# Fitting a minibinder to a YCII-related protein

On the surface of a bacterial YCII-related domain-containing protein, a helical stretch runs beside strands and a loop rich in glycine. Hydrophobic side chains lie in the middle of this patch, with an arginine and a lysine nearby. An 83-residue minibinder covers it, mainly with its second and fourth helices. All structures and outcomes here are computed predictions, untested in the lab.

Target sequence: MFVVLLKFIDRGKAAGVLAGHKAWLDEGFAEGRFLLAGSLAAGQGGTVFIHGLSEEDVERRVTADPFVAQGVVTAEIVKITPNRADARLDFLTK

Starting binder: SIQEEIAEKAKEEFRKLLEKGMLFGALELIVDALSKLDKEMKIKLVKDFIEITKEVMAEDPEKKGVGEDMLIILEELLEMVKQ

The two are predicted to dock like this:
């Protein structure tokens, strides 16, 4: 699984692609690939947890986010191999 | 009206999210709320979000940074919805 950190670099560009970013989130959740989306502290940006894709597929998925493609945020992708999970997330260890 | 109810609920939720510093959560709420409103109501709601942001910044100095970021986005969004 992957943790993606999206950190602002140009907030002035956000309004023009805001709807596209939300659509990108909606698609990822609908496909079952996004597990969680959240806000980073102090308005630094957001995070998305992604499952069921290769690292190369995650890179392509992340660069398709209009926030990333239009330079509103930068993305850092952290690969995680889950060792232990709550029963509700047990599928992540398989 | 239905649109007025949507706008009032959105303002309540927007304030809560901003008070928690949840910038991206507030952005998702904005998109969802505006998608349900006509142009006149969009303009009014974005102006109300600007005022709420200023109020939150005035009440909590720790929210100045998040609030300034939100104002940048909201002021550009306001110009877009007026077109």
């Amino acid at each position: 699984m992957f943790v993606v950190l999206l950190k602002f670099i140009d907030r002035g560009k956000a309004a023009g692609v805001l709807a596209g970013h939300k659509a990108w989130l909606d698609e990822g959740f609908a496909e079952g690939r996004f597990l969680l989306a959240g806000s980073l502290a102090a308005g630094q940006g957001g995070t998305v947890f992604i499952h069921g894709l290769s690292e190369e597929d995650v890179e392509r998925r992340v660069t398709a986010d209009p926030f990333v493609a239009q330079g509103v945020v930068t993305a850092e992708i952290v690969k995680i191999t889950p060792n232990r999970a709550d029963a509700r997330l047990d599928f992540l260890t398989k | 009206s239905i649109q007025e109810e949507i706008a009032e609920k959105a303002k309540e939720e927007f304030r809560k999210l901003l008070e928690k510093g949840m910038l991206f959560g507030a952005l998702e709420l904005i998109v969802d709320a505006l998608s349900k409103l006509d142009k006149e109501m969009k303009i009014k709601l974005v102006k109300d979000f600007i005022e709420i942001t200023k109020e939150v910044m005035a009440e909590d100095p720790e929210k100045k940074g998040v609030g300034e970021d939100m104002l940048i986005i909201l002021e550009e969004l306001l110009e877009m919805v007026k077109q």

Each design makes one or more swaps in the template, meaning the best binder so far. Swaps always refer to binder residues.

## The hydrophobic center and its surroundings

What happens with Phe24Asp/Val31Leu/Ile73Gln? The binder's Phe24 nestles among target Phe8, Ser39, Gly45, Gly46 and Phe67, its Val31 meets target Leu18, Ala19 and Lys22, and its Ile73 touches target Arg11 and Ala14. Predicted affinity falls sharply, and the binder can no longer be placed reliably. A charge in an aromatic pocket is a plausible cause, though any of the swaps could contribute.

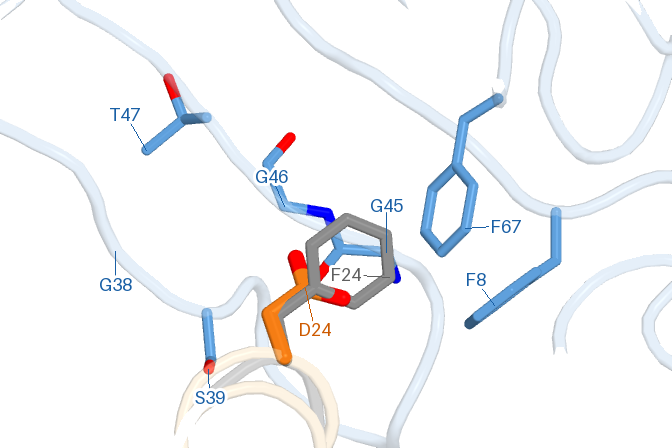
Phe24Asp is overlaid on the template's pose, old side chain in gray and new in orange, with target residues including Phe8, Ser39 and Phe67 in blue. Dashes in these pictures mark polar contacts in a single prediction; a bond that most other predictions lack is treated as absent in the text.

How does Val31Phe fare alone, where valine faces target Leu18, Ala19 and Lys22? It scores far below the template. No dependable binding pose emerges, which suggests the ring is too bulky for this spot.

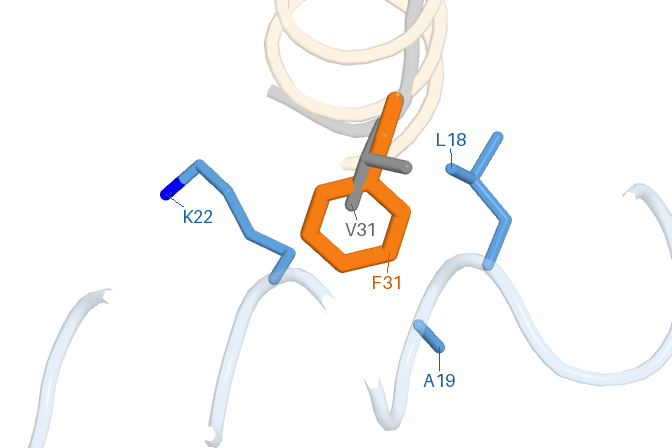
Val31Phe appears beside target Leu18, Ala19 and Lys22.

What about Met80Leu, where methionine lies against target Ala15 and Gly16? Predicted affinity rises, and this design becomes the template. Leucine keeps only the Ala15 contact, so added contacts cannot explain the gain. Its less flexible side chain may be easier to hold in place.

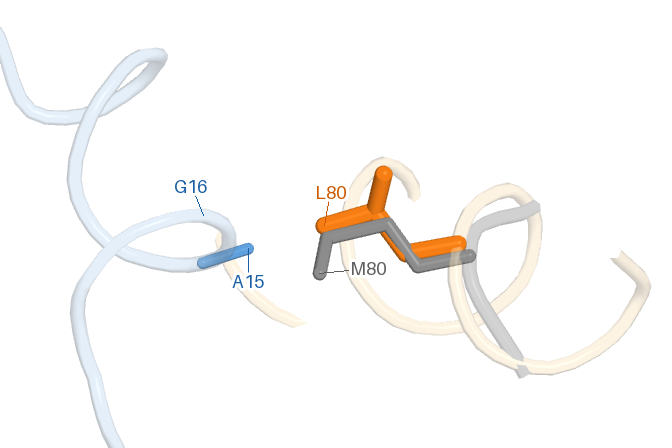
Met80Leu is shown with target Ala15 and Gly16.

What does Leu27Phe/Val31Phe/Asp69Ala do? The leucine touches target Leu18, the valine spans target Leu18, Ala19 and Lys22, and the aspartate forms a salt bridge with target Arg11. The combination is predicted to be very harmful. The binder's Phe27 adds target Phe8 and Phe67, but its Phe31 loses target Leu18. The salt bridge disappears, as does a backbone hydrogen bond to target Ser39. Given its effect alone, Val31Phe is a likely culprit.

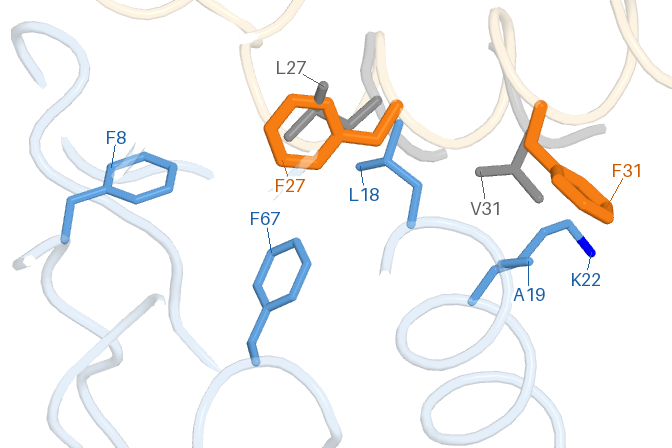
Val31Phe and Leu27Phe appear with target Phe8, Leu18, Ala19, Lys22 and Phe67.

Does Leu18Met matter, at a site in the binder's first helix with no lasting target contact? Predicted affinity is essentially unchanged, and the template stays. Methionine also makes no consistent contact, and a lost touch between binder Leu23 and target Gly43 seems to cost little.

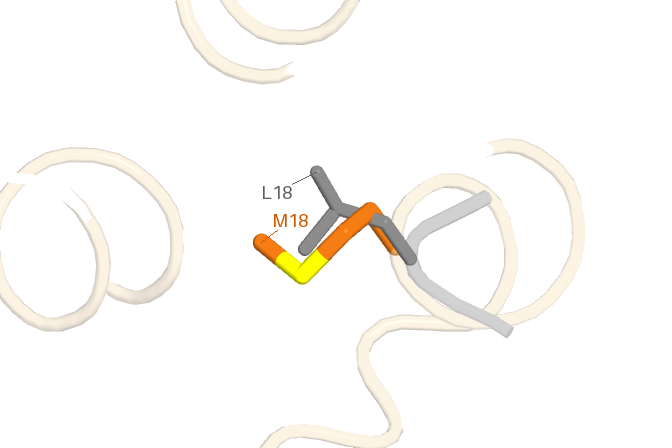
Leu18Met is shown with no target residue near enough to draw.

## Helix 4 and the target's Arg11

What comes of Leu29Val/Met41Ile/Asp69Ser? Of the old residues, only the aspartate engages the target, through its salt bridge to Arg11. This design scores above the template, and all three swaps carry forward. Serine hydrogen-bonds to both target Arg11 and the backbone of target Gly43, while binder Ile73 reaches target Leu18. A backbone hydrogen bond to target Ser39 also shifts from binder Gly25 to Leu23. The small hydroxyl side chain may let the helix settle more snugly, though the other swaps could help indirectly.

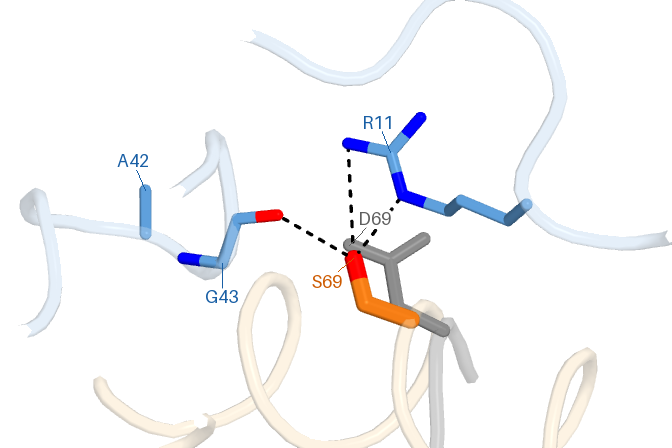
Asp69Ser sits beside target Arg11, Ala42 and Gly43.

How does Met22Asn/Asp48Glu/Ser69Asp compare? The methionine grazes target Ser39, binder Asp48 is outside the interface, and the serine links target Arg11 and Gly43. Predicted affinity falls steeply. Asparagine gains a hydrogen bond to target Ser39 and the salt bridge returns, but the bond to target Gly43 is gone, a loss that may outweigh both gains.

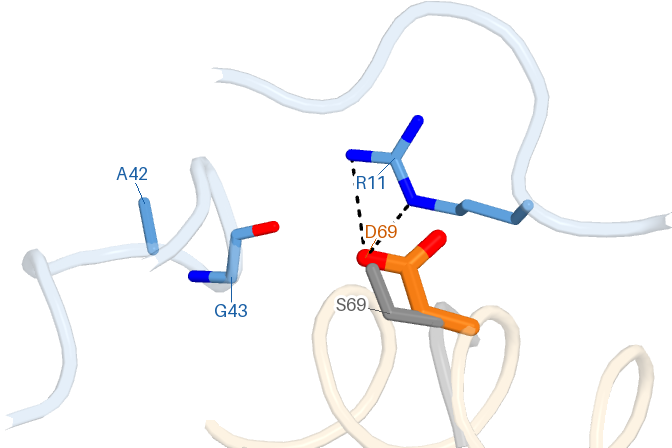
The Ser69Asp swap of this trio is shown with target Arg11, Ala42 and Gly43.

And Ser69Asp by itself, replacing just that link between target Arg11 and Gly43? It is predicted to diminish binding greatly. Aspartate pairs with the arginine but, lacking a hydroxyl to donate a hydrogen bond, may be a poor partner for the glycine backbone, which it no longer engages. Here serine's advantage is isolated: a neutral residue can outdo a salt bridge.

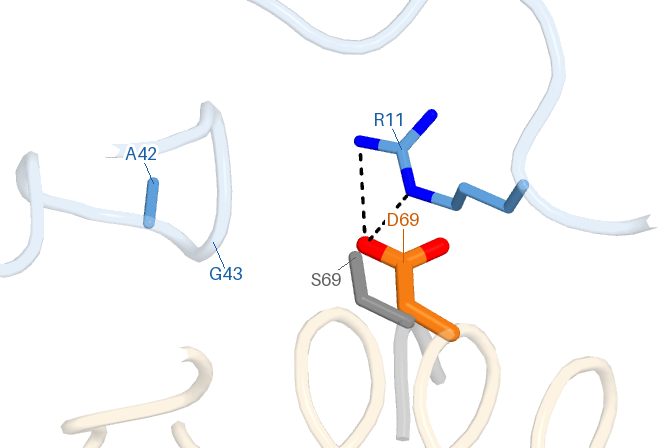
Ser69Asp alone appears with target Arg11, Ala42 and Gly43.

## Along the target's helical stretch

How does the patch of target Leu18, Ala19 and Lys22, covered by valine, respond to Val31Tyr? The design scores far below the template. Tyrosine keeps the alanine and lysine contacts, but both it and binder Ile73 lose target Leu18. As with phenylalanine, a large ring probably props the surfaces apart.

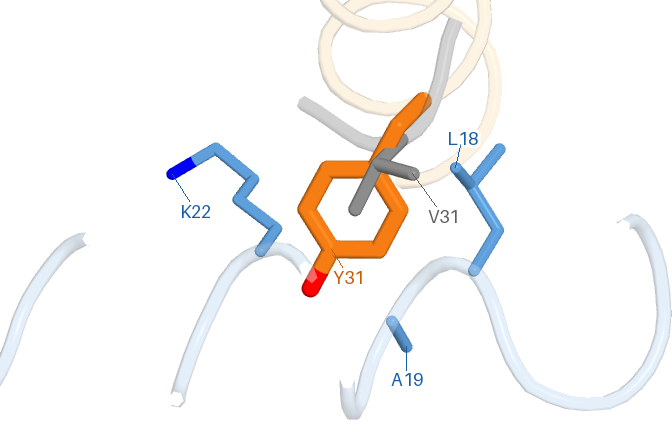
Val31Tyr faces target Leu18, Ala19 and Lys22.

What about Ile73Leu, where isoleucine touches target Phe8, Arg11, Ala14 and Leu18? Predicted affinity falls a long way. Leucine retains target Arg11 and Ala14 but misses the two large hydrophobic partners. The side chains are isomers, so the position of the branch appears to decide the fit.

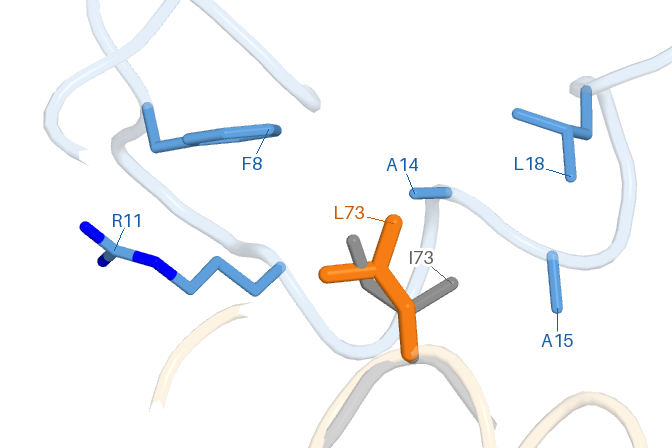
Ile73Leu is shown among target Phe8, Arg11, Ala14, Ala15 and Leu18.

What follows from Ser69Asn/Ile73Leu/Leu80Lys? These replace the serine bonded to target Arg11 and Gly43, the isoleucine reaching target Phe8 and Leu18, and the leucine on target Ala15. The set is predicted to be severely harmful, leaving the binder's placement uncertain. Ile73Leu is already costly alone, and a bulkier amide and a charged lysine may compound the damage.

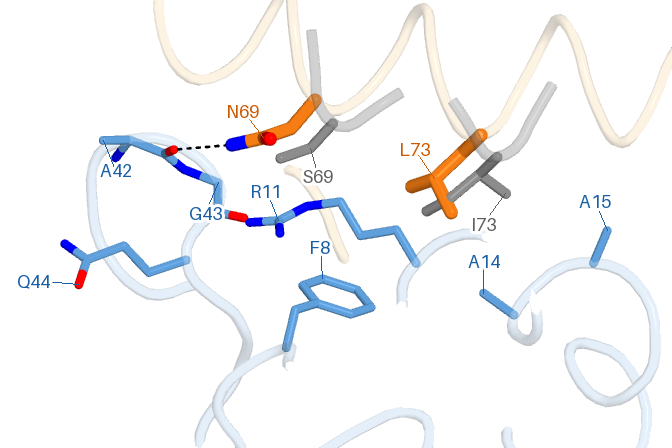
Ser69Asn and Ile73Leu appear with target residues including Phe8, Arg11, Ala14 and Gly43.

## Helix 2 and its neighbors

Where does Leu23Ile/Ile41Met/Ser69Asp land? The leucine touches target Phe8 and Gly43 and makes a backbone hydrogen bond to target Ser39. Binder Ile41 has no regular target partner, and the serine bridges target Arg11 and Gly43. The design scores far below the template. The new isoleucine keeps the packing without the hydrogen bond, and aspartate again loses target Gly43. Ser69Asp could account for the drop on its own.

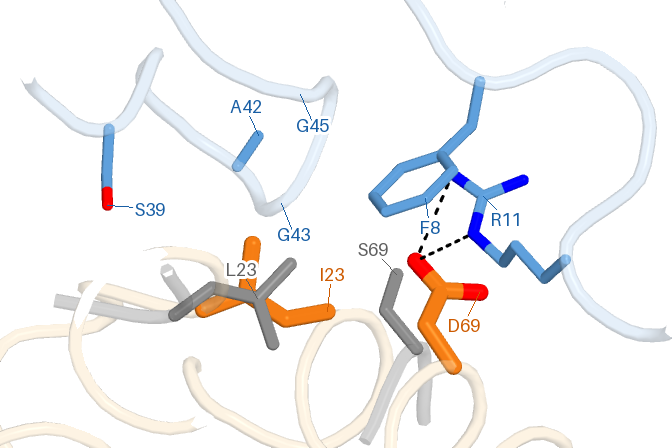
Leu23Ile and Ser69Asp are shown with target residues including Phe8, Arg11, Ser39 and Gly43.

What is the effect of Phe24Ser/Val31Trp/Leu80Ser? The phenylalanine fills a pocket lined by target Phe8, His21 and Phe67, the valine meets target Leu18, and the leucine covers target Ala15. Predicted affinity falls heavily, and no trustworthy pose remains. The serines likely give up hydrophobic packing, while tryptophan crowds a site unsuited even to smaller rings.

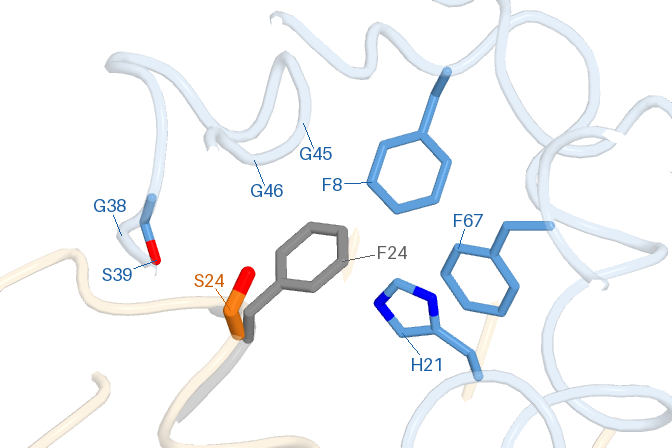
Phe24Ser is shown with target residues including Phe8, His21 and Phe67.

How about Leu23Lys/Leu27Ile/Glu28Ala, whose old residues touch, respectively, target Phe8 and Gly43, target Leu18, and target Lys22? These swaps are predicted to diminish binding drastically. The complex is too uncertain to read contacts from. Burying lysine beside a phenylalanine may be to blame, as may removing the glutamate next to the target's lysine.

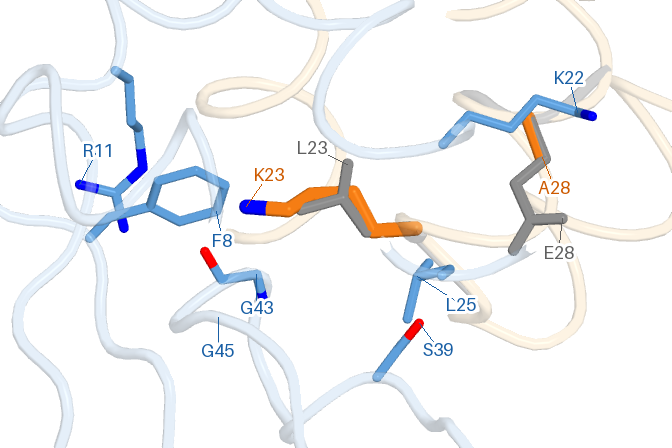
Leu23Lys and Glu28Ala are overlaid on the template's pose, near target Phe8, Lys22, Leu25 and Gly43.

What does Met22Phe/Val31Ser/Ser69Met change? The methionine skims target Ser39, the valine covers target Leu18, Ala19 and Lys22, and the serine bonds to target Arg11 and Gly43. Predicted affinity falls sharply. Phenylalanine rests against target Ser39, but the new serine loses target Ala19, and the new methionine touches target Arg11 and Gly43 without hydrogen bonds. Those missing bonds probably explain part of the drop.

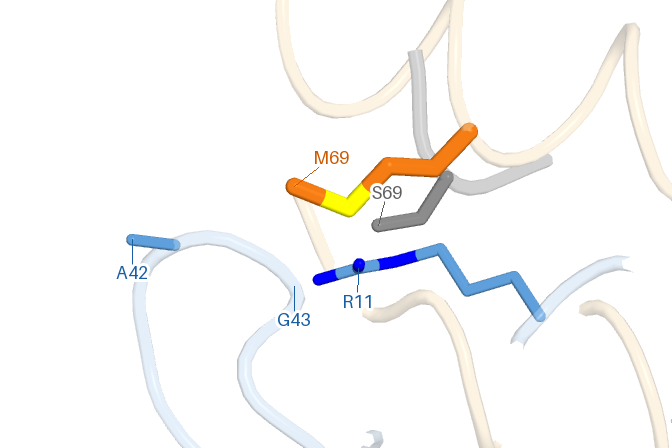
Ser69Met appears beside target Arg11, Ala42 and Gly43.

How does Met22Arg/Leu27Met/Val66Ala fare? The methionine brushes target Ser39, the leucine meets target Leu18, and the valine leans on target Ala42. The combination is predicted to boost binding and becomes the template. Binder Met27 spans target Leu18 and Phe67, while arginine only skims target Ser39 and alanine lightly touches target Ala42 and Gly43. Methionine's flexible reach is an appealing explanation, but none of these swaps is tested alone.

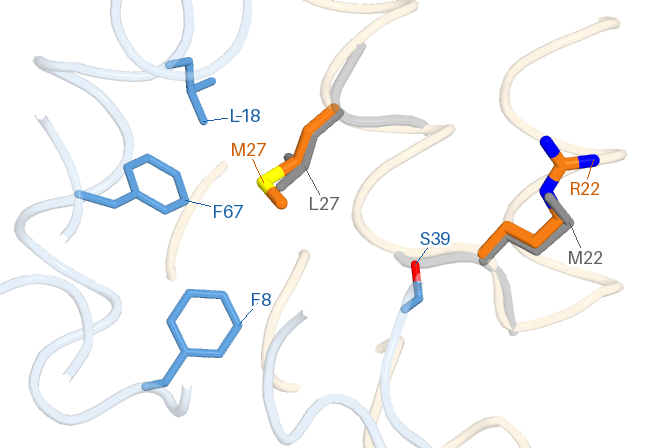
Leu27Met and Met22Arg are shown with target Phe8, Leu18, Ser39 and Phe67.

## The interface as a whole

The best design carries Met22Arg/Leu27Met/Leu29Val/Met41Ile/Val66Ala/Asp69Ser/Met80Leu. It scores far above the starting binder, with a confidently predicted interface.

Its sequence: SIQEEIAEKAKEEFRKLLEKGRLFGAMEVIVDALSKLDKEIKIKLVKDFIEITKEVMAEDPEKKGAGESMLIILEELLELVKQ

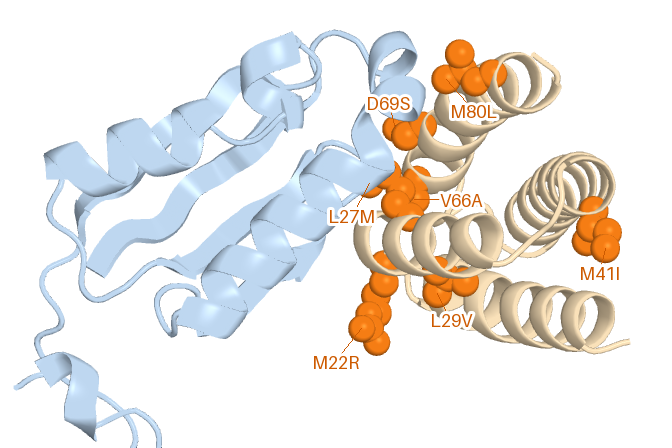
The final complex shows the target in pale blue and the binder in pale orange, with side chains changed from the start as orange spheres.

The predictions favor a closely fitted hydrophobic center. On binder helix 2, that means Phe24 in the pocket of target Phe8, His21 and Phe67, flanked by the binder's Leu23 and a flexible, nonpolar Met27, although these positions change only alongside others. Backbone hydrogen bonds to target Ser39 anchor this region.

Single swaps give firmer guidance. They favor compact valine at binder position 31, against target Leu18, and beta-branched isoleucine at 73, reaching the same residue. At 69 they favor serine, which bonds to both target Arg11 and the Gly43 backbone, and at 80 they favor leucine over methionine beside target Ala15.

For predicted affinity, avoid aromatic rings at binder position 31, leucine at 73 and aspartate at 69, despite its salt bridge. With less certainty, keep polar and charged side chains away from positions 23, 24 and 80.